A tryptophan sits on one strand of our target, a nuclear transport factor 2 family protein, in a greasy patch bordered by arginine-bearing loops. A 92-residue minibinder lays its second and third helices across this site.

Here is the target: MLAVLFAAIAIDGSAPPPQDTSPRPPSATASQAFDPAAVRAIEAAAYDYVDGQLEGDTARVARVLHPDLAKRAVRSRPDPDEVLGLRRMSRDELVDLTRQGALKTPREKWDRSVRVLDVAGNVAVARVETPWFVDHLNLGRFGDRWVIVNALWYAKPRAN

And here is the starting binder: GKAARESKARVKSLSAQVSKLLDEYAKVPPDDDAELERLEKQIDSLLNKINAEAIAAHKAGNKKLKDATLRVLDRKEYLTEVAIGKQELAKQ

The predicted pose of the binder on its target:
Amino acid sequence: MLAVLFAAIAIDGSAPPPQDTSPRPPSATASQAFDPAAVRAIEAAAYDYVDGQLEGDTARVARVLHPDLAKRAVRSRPDPDEVLGLRRMSRDELVDLTRQGALKTPREKWDRSVRVLDVAGNVAVARVETPWFVDHLNLGRFGDRWVIVNALWYAKPRAN
Amino acid sequence: GKAARESKARVKSLSAQVSKLLDEYAKVPPDDDAELERLEKQIDSLLNKINAEAIAAHKAGNKKLKDATLRVLDRKEYLTEVAIGKQELAKQ
Repeated sequence: MLAVLFAAIAIDGSAPPPQDTSPRPPSATASQAFDPAAVRAIEAAAYDYVDGQLEGDTARVARVLHPDLAKRAVRSRPDPDEVLGLRRMSRDELVDLTRQGALKTPREKWDRSVRVLDVAGNVAVARVETPWFVDHLNLGRFGDRWVIVNALWYAKPRAN
Repeated sequence: GKAARESKARVKSLSAQVSKLLDEYAKVPPDDDAELERLEKQIDSLLNKINAEAIAAHKAGNKKLKDATLRVLDRKEYLTEVAIGKQELAKQ
């Protein structure tokens, strides 16, 4: 009975969890009362996003990014005529940076985590943290796929 | 106009200088904090000059030049942040 339920969950084409032995657990507990299948799919998309960059896998990153991705950070340099400045990165720029290996990191240093914060119908919020960045992701469900539509992110300052 | 062409040339030159300093930065030993900081300050100074070109383009009413200059700045800022993060990981 219990083994059958476990095997059915493990086998049937849901996006596999990342194969990562990092000390940080997946953020399944952040789901609270959300649909477990949705949480697993959102986590898988967020891990494809972050882990794809860490391993330099452009196809993995590209397939979870909406073509009109809005990846933005608050602009830090002063410009009094540009009161609400945003730094911008398109999907194509992020895929190109991934192809170049910009974030490529040895597997043993993948100190990252994913936390699903909210699921509401066909939209969701997830938080991705790495040693360099925190990303607040907005995902949309398109058919049966969860795809990243926005990322608002922050670069961590160098530790002193 | 002539002013816009000159600004684009300056931005291209500043961008190349940032890239050169990022290449040097990546080669610094991770525990050489003084050299890392020295290069970070030089890179930051160059990024500030690119930002000043975007401000000047904005004040001149040249939205296309401003936007193009900010795209250069955004990319170089990101690459700088990544380079710093890679040095932090290498200290471990």

No experiment stands behind what follows; structures and binding outcomes alike are predictions. We compare each mutant with the current lead, the best design so far.

In our computational screen, Asp74→Gln with Gln92→Trp is predicted to weaken binding. Gln74 keeps a hydrogen bond to the backbone of target Arg88 but, being neutral, gives up the salt bridge to target Arg75. The new tryptophan finds no lasting partner. The lost charge is a plausible cause, though neither swap is tested alone.

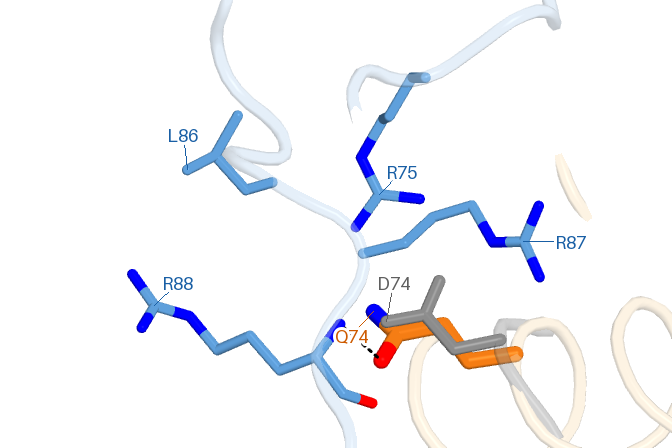
Asp74→Gln near target Arg75, Arg87 and Arg88, with the old side chain gray, the new one orange and target residues blue. These views use one predicted model apiece and draw its polar contacts as dashes; a bond that most other predictions lack is treated as absent in the text.

With Leu47→His, the binder appears to hold on about as tightly. Both side chains rest against target Arg77, and histidine adds a hydrogen bond, while elsewhere binder Glu88 loses its salt bridge to target Arg158. We keep leucine.

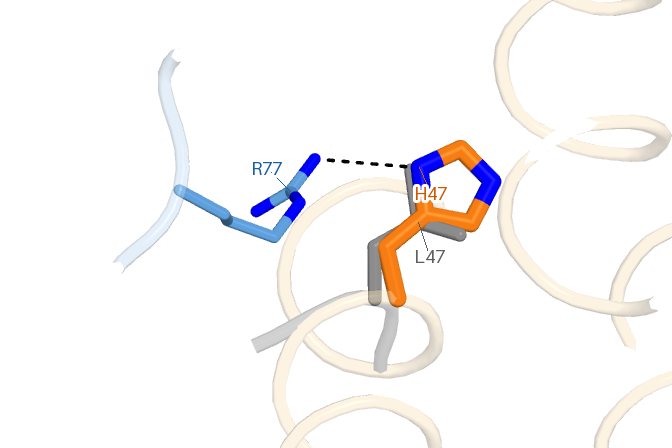
Leu47→His beside target Arg77.

The Ile55→Val mutant's predicted binding is judged roughly equivalent. Valine, one carbon smaller, still leans on target Asp79, and the lead stands.

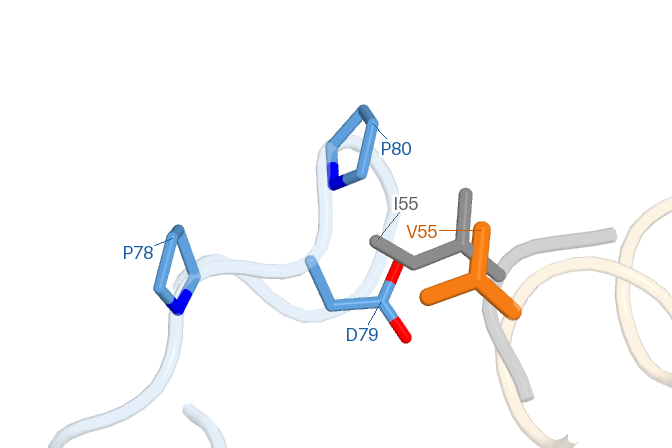
Ile55→Val with target Pro78, Asp79 and Pro80.

After Asn48→Tyr and Leu73→Gln, the computed affinity is far lower. Asn48 hydrogen-bonds to target Arg77, whereas tyrosine settles on nothing; position 73 is peripheral either way. Binder Asp44 and Glu40 also lose their salt bridges to target Arg77 and Arg158, suggesting that the second helix loosens.

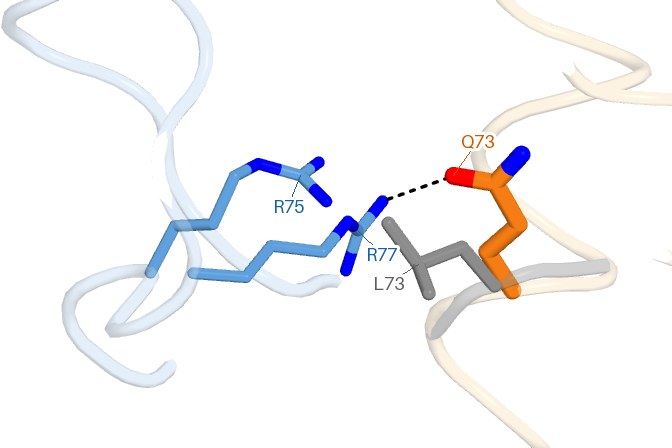
Leu73→Gln near target Arg75 and Arg77.

The binder swap Arg75→Met is predicted to strengthen binding. The arginine only grazes target Glu93, but methionine nestles against both Glu93 and Leu97 on a target helix. A flexible nonpolar chain probably covers that leucine better than a charged one can. This mutant becomes the current lead.

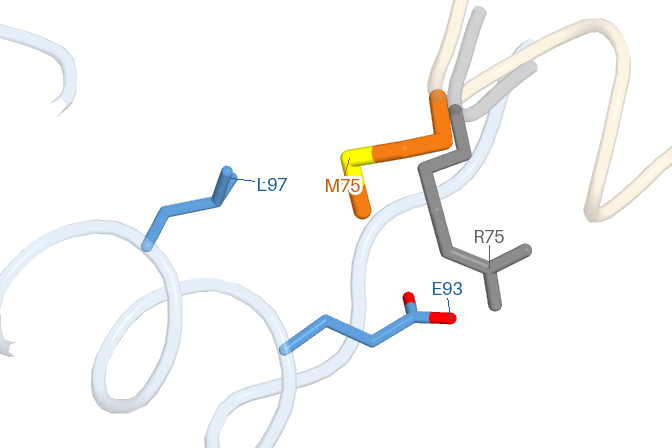
Binder Arg75→Met with target Glu93 and Leu97.

With Lys86→Met and Leu89→Phe, modelled binding is about as tight. Methionine forfeits lysine's hydrogen bond to the backbone of target Ala102, while phenylalanine adds contact with target Trp132. Loss and gain may cancel, and neither swap is kept.

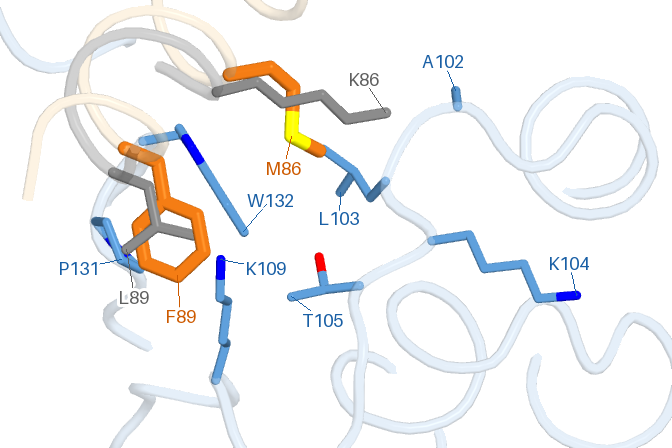
Lys86→Met and Leu89→Phe among target Ala102, Leu103, Lys109, Pro131 and Trp132.

Set against the current lead, Ile55→Asn with Tyr78→Ile is predicted to bind far worse. Position 55 still meets target Asp79. But where tyrosine spans target Met89, Leu97, Phe133 and Trp153, our opening tryptophan, isoleucine reaches only Met89 and Trp153. An underfilled pocket is the likely problem, although the paired swap may contribute.

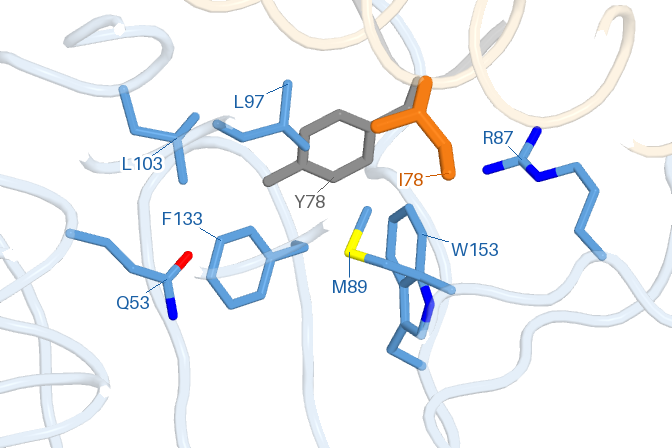
Tyr78→Ile among target Met89, Leu97, Phe133 and Trp153.

After Tyr78→His alone, the expected affinity is much lower. Histidine retains target Met89, Phe133 and Trp153 but lets go of Leu97. So a ring is apparently not enough when it is smaller and more polar.

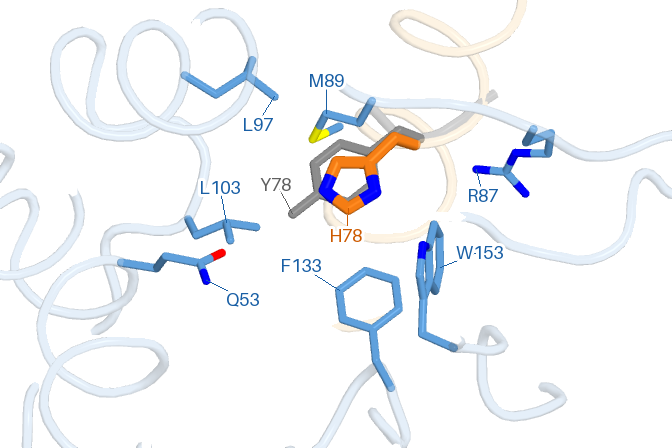
Tyr78→His among target Met89, Leu97, Phe133 and Trp153.

Glu37→Asp is predicted to leave binding essentially unchanged. Aspartate forms a salt bridge to target Arg158 where glutamate has no stable contact. Perhaps that arginine already has enough acidic partners; the swap is dropped.

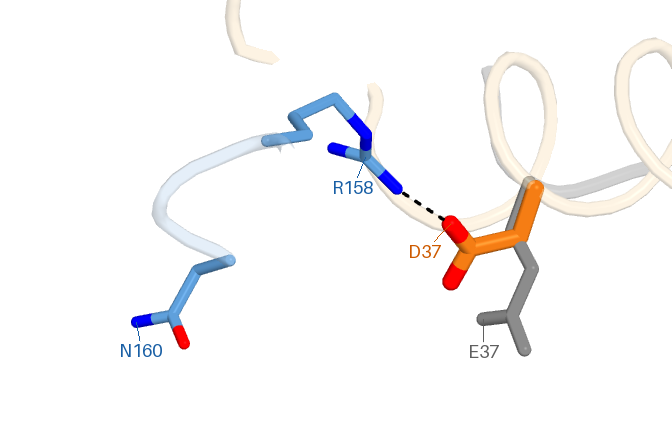
Glu37→Asp near target Arg158 and Asn160.

With Asp44→Ala and Tyr78→Leu, the modelled binder holds less tightly. Alanine cannot maintain the salt bridge to target Arg77, and leucine keeps target Met89, Leu97 and Trp153 but misses Phe133. Either loss could matter.

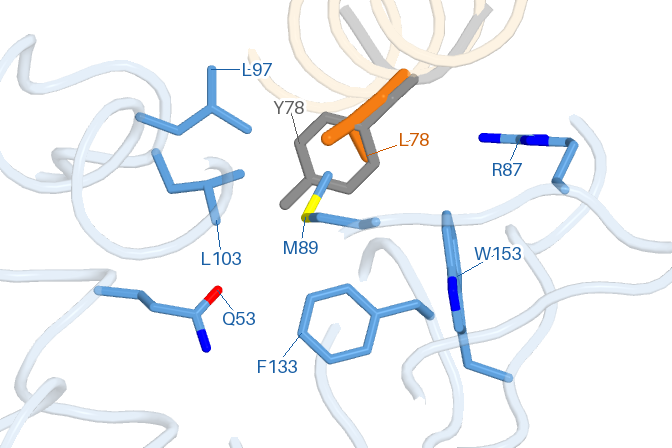
Tyr78→Leu among target Met89, Leu97, Phe133 and Trp153.

For His58→Arg with Glu88→Val, predicted binding is judged far worse. Histidine's contact with target Asp81 and glutamate's salt bridge to target Arg158 both vanish, and neither replacement finds a steady partner. The binder also shifts, parting its Asn48 from target Arg77, so we cannot single out one swap.

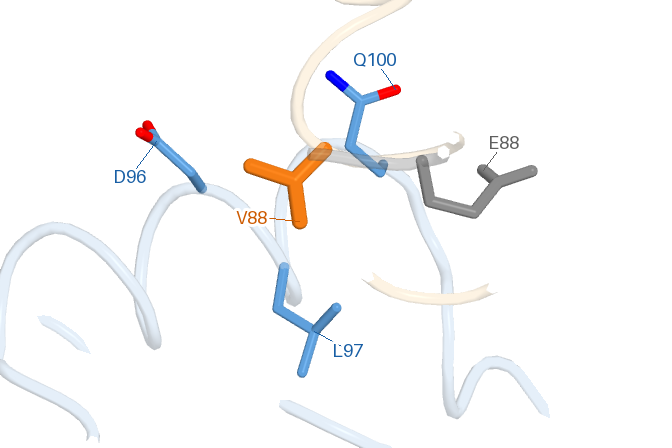
Glu88→Val with target Asp96, Leu97 and Gln100, the old binder overlaid on the new pose.

After Leu79→Phe, the computed affinity is lower. Leucine merely brushes target Leu97, while phenylalanine presses against target Leu97 and Ala102. The added contact does not explain the decline, and leucine stays.

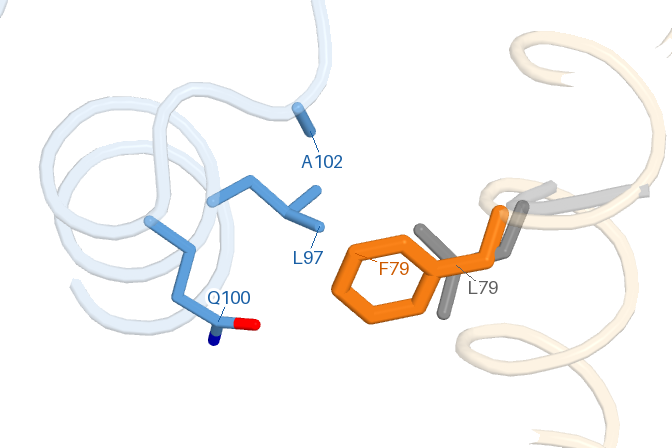
Leu79→Phe beside target Leu97, Gln100 and Ala102.

Arg71→Asn together with Tyr78→Leu is predicted to weaken binding sharply. Asparagine drops the salt bridge to target Glu93, the binder moves, and Leu78 is left touching only target Leu97. The same leucine costs less alongside Asp44→Ala, hinting that binder Arg71 helps hold the helix in place.

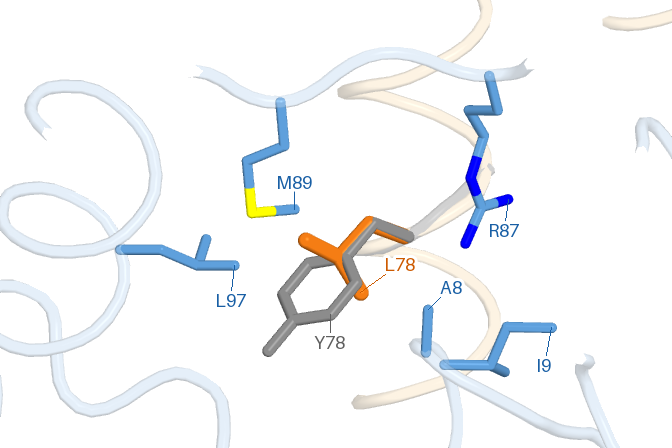
Tyr78→Leu with target Arg87, Met89 and Leu97, the old binder overlaid on the new pose.

With Tyr78→Gln, the modelled grip is far looser. Glutamine hydrogen-bonds to target Arg87 but abandons target Phe133 and Trp153, and the binder slides, taking its Met75 off target Leu97. A new polar bond seems poor compensation for burying a large ring.

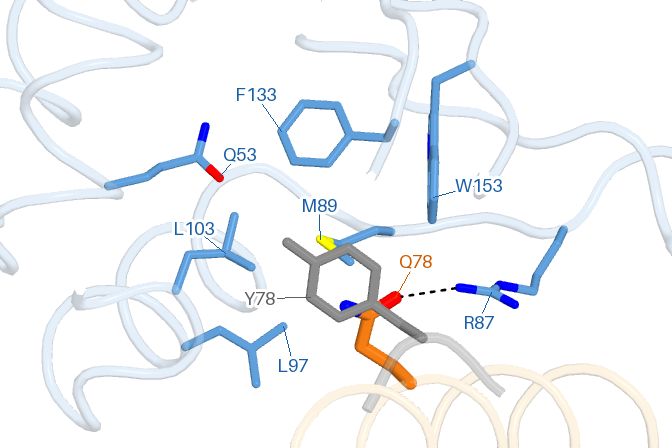
Tyr78→Gln among target Arg87, Met89, Leu97, Phe133 and Trp153.

The mutant carrying Val82→Gly and Gly85→Ile is predicted to bind far better. Position 82 gives up its packing against target Leu103 and Phe133, while Ile85 lies against target Trp132, which glycine scarcely reaches. Bulk has moved about one helical turn, which may let the helix seat differently: farther along, binder Ile55, His58 and Lys66 gain contacts on the target loop at Val83 and Leu84. We cannot divide the credit, and both swaps join Met75 in the current lead.

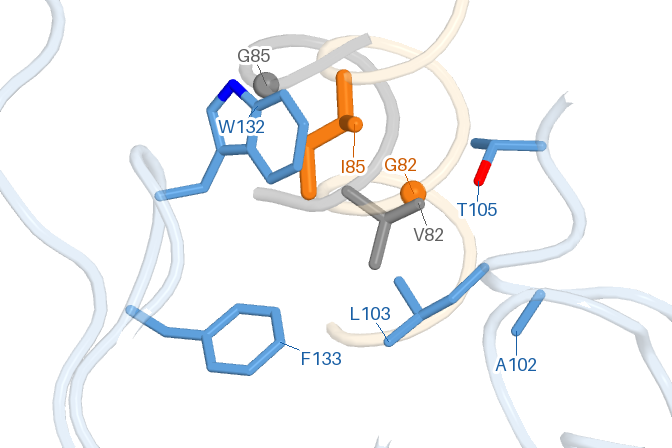
Val82→Gly and Gly85→Ile with target Ala102, Leu103, Trp132 and Phe133.

After Glu40→Met and Lys86→Arg, the expected affinity is about the same. Methionine surrenders the salt bridge to target Arg158. Arginine keeps lysine's hydrogen bond to the backbone of target Gly101 and adds others at target Ala102 and Lys104. It may be an even trade, and the lead is unchanged.

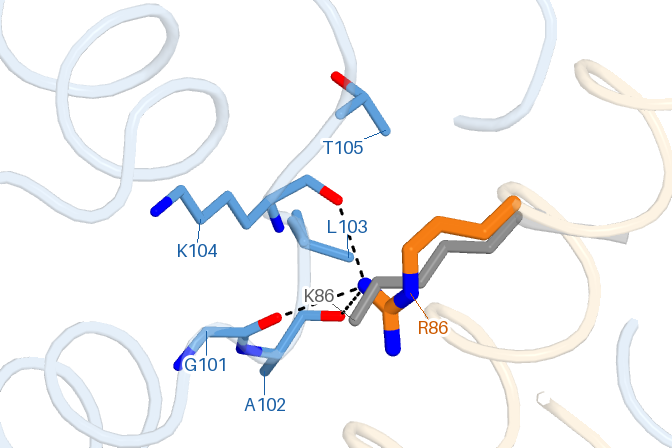
Lys86→Arg along the target loop from Gly101 to Thr105.

Lys66→Val with Tyr78→Val is predicted to weaken binding greatly. Val66 loses the hydrogen bond to the backbone of target Val83. In the current lead, Tyr78 hydrogen-bonds to target Gln53 and is enclosed by target Lys71, Met89, Leu94, Leu97, Ala102, Leu103 and Trp153; valine retains just Met89 and Leu97. Both losses may contribute.

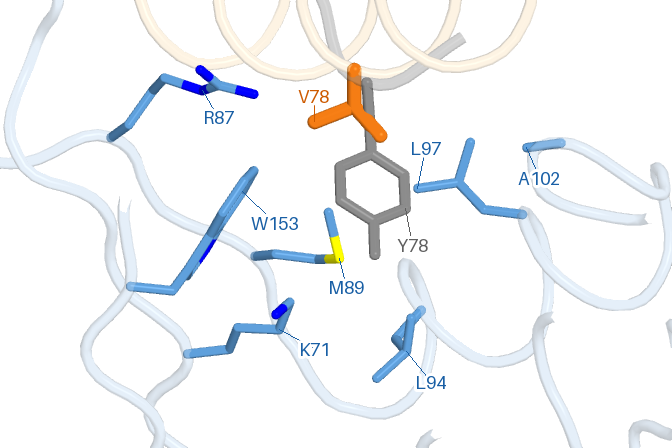
Tyr78→Val among target Lys71, Met89, Leu94, Leu97 and Trp153.

The best design overall therefore carries Arg75→Met, Val82→Gly and Gly85→Ile, and is predicted to bind far better than the start.

Its sequence is: GKAARESKARVKSLSAQVSKLLDEYAKVPPDDDAELERLEKQIDSLLNKINAEAIAAHKAGNKKLKDATLRVLDMKEYLTEGAIIKQELAKQ

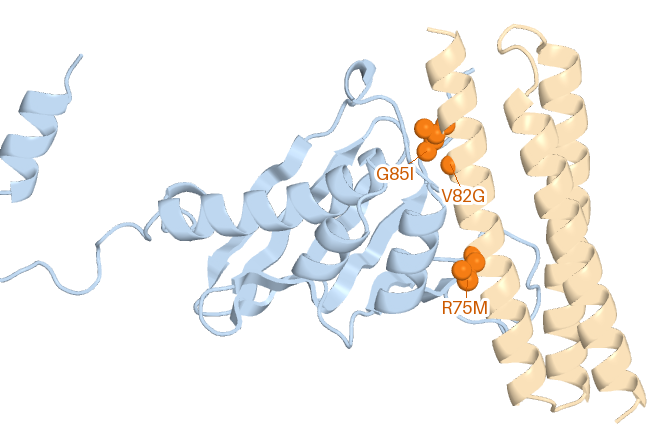
The final complex, with the target pale blue, the binder pale orange and side chains that differ from the start as orange spheres.

So what does this target want? The predictions favor tyrosine at binder position 78, its ring filling the pocket by target Trp153 and its hydroxyl available to target Gln53. Every mutant with something smaller there fares worse. They favor methionine at 75 against target Leu97, and glycine at 82 paired with isoleucine at 85, which covers target Trp132.

Around that nonpolar core, the favored design answers the target's arginines with acids: binder Asp44 and Glu77 meet target Arg77, binder Asp74 meets target Arg75, binder Glu77 and Glu81 meet target Arg87, and binder Glu88 meets target Arg158. It also keeps its own Asn48, His58, Lys66 and Arg71, though the evidence for this rim comes only from paired swaps and modelled contacts. Binder positions 37, 47 and 55 tolerate the single swaps tried.

The predictions argue against shrinking position 78, putting phenylalanine at 79, or stripping the polar rim. And they caution against trusting a new contact by itself, since an extra hydrogen bond or salt bridge can leave computed binding where it was.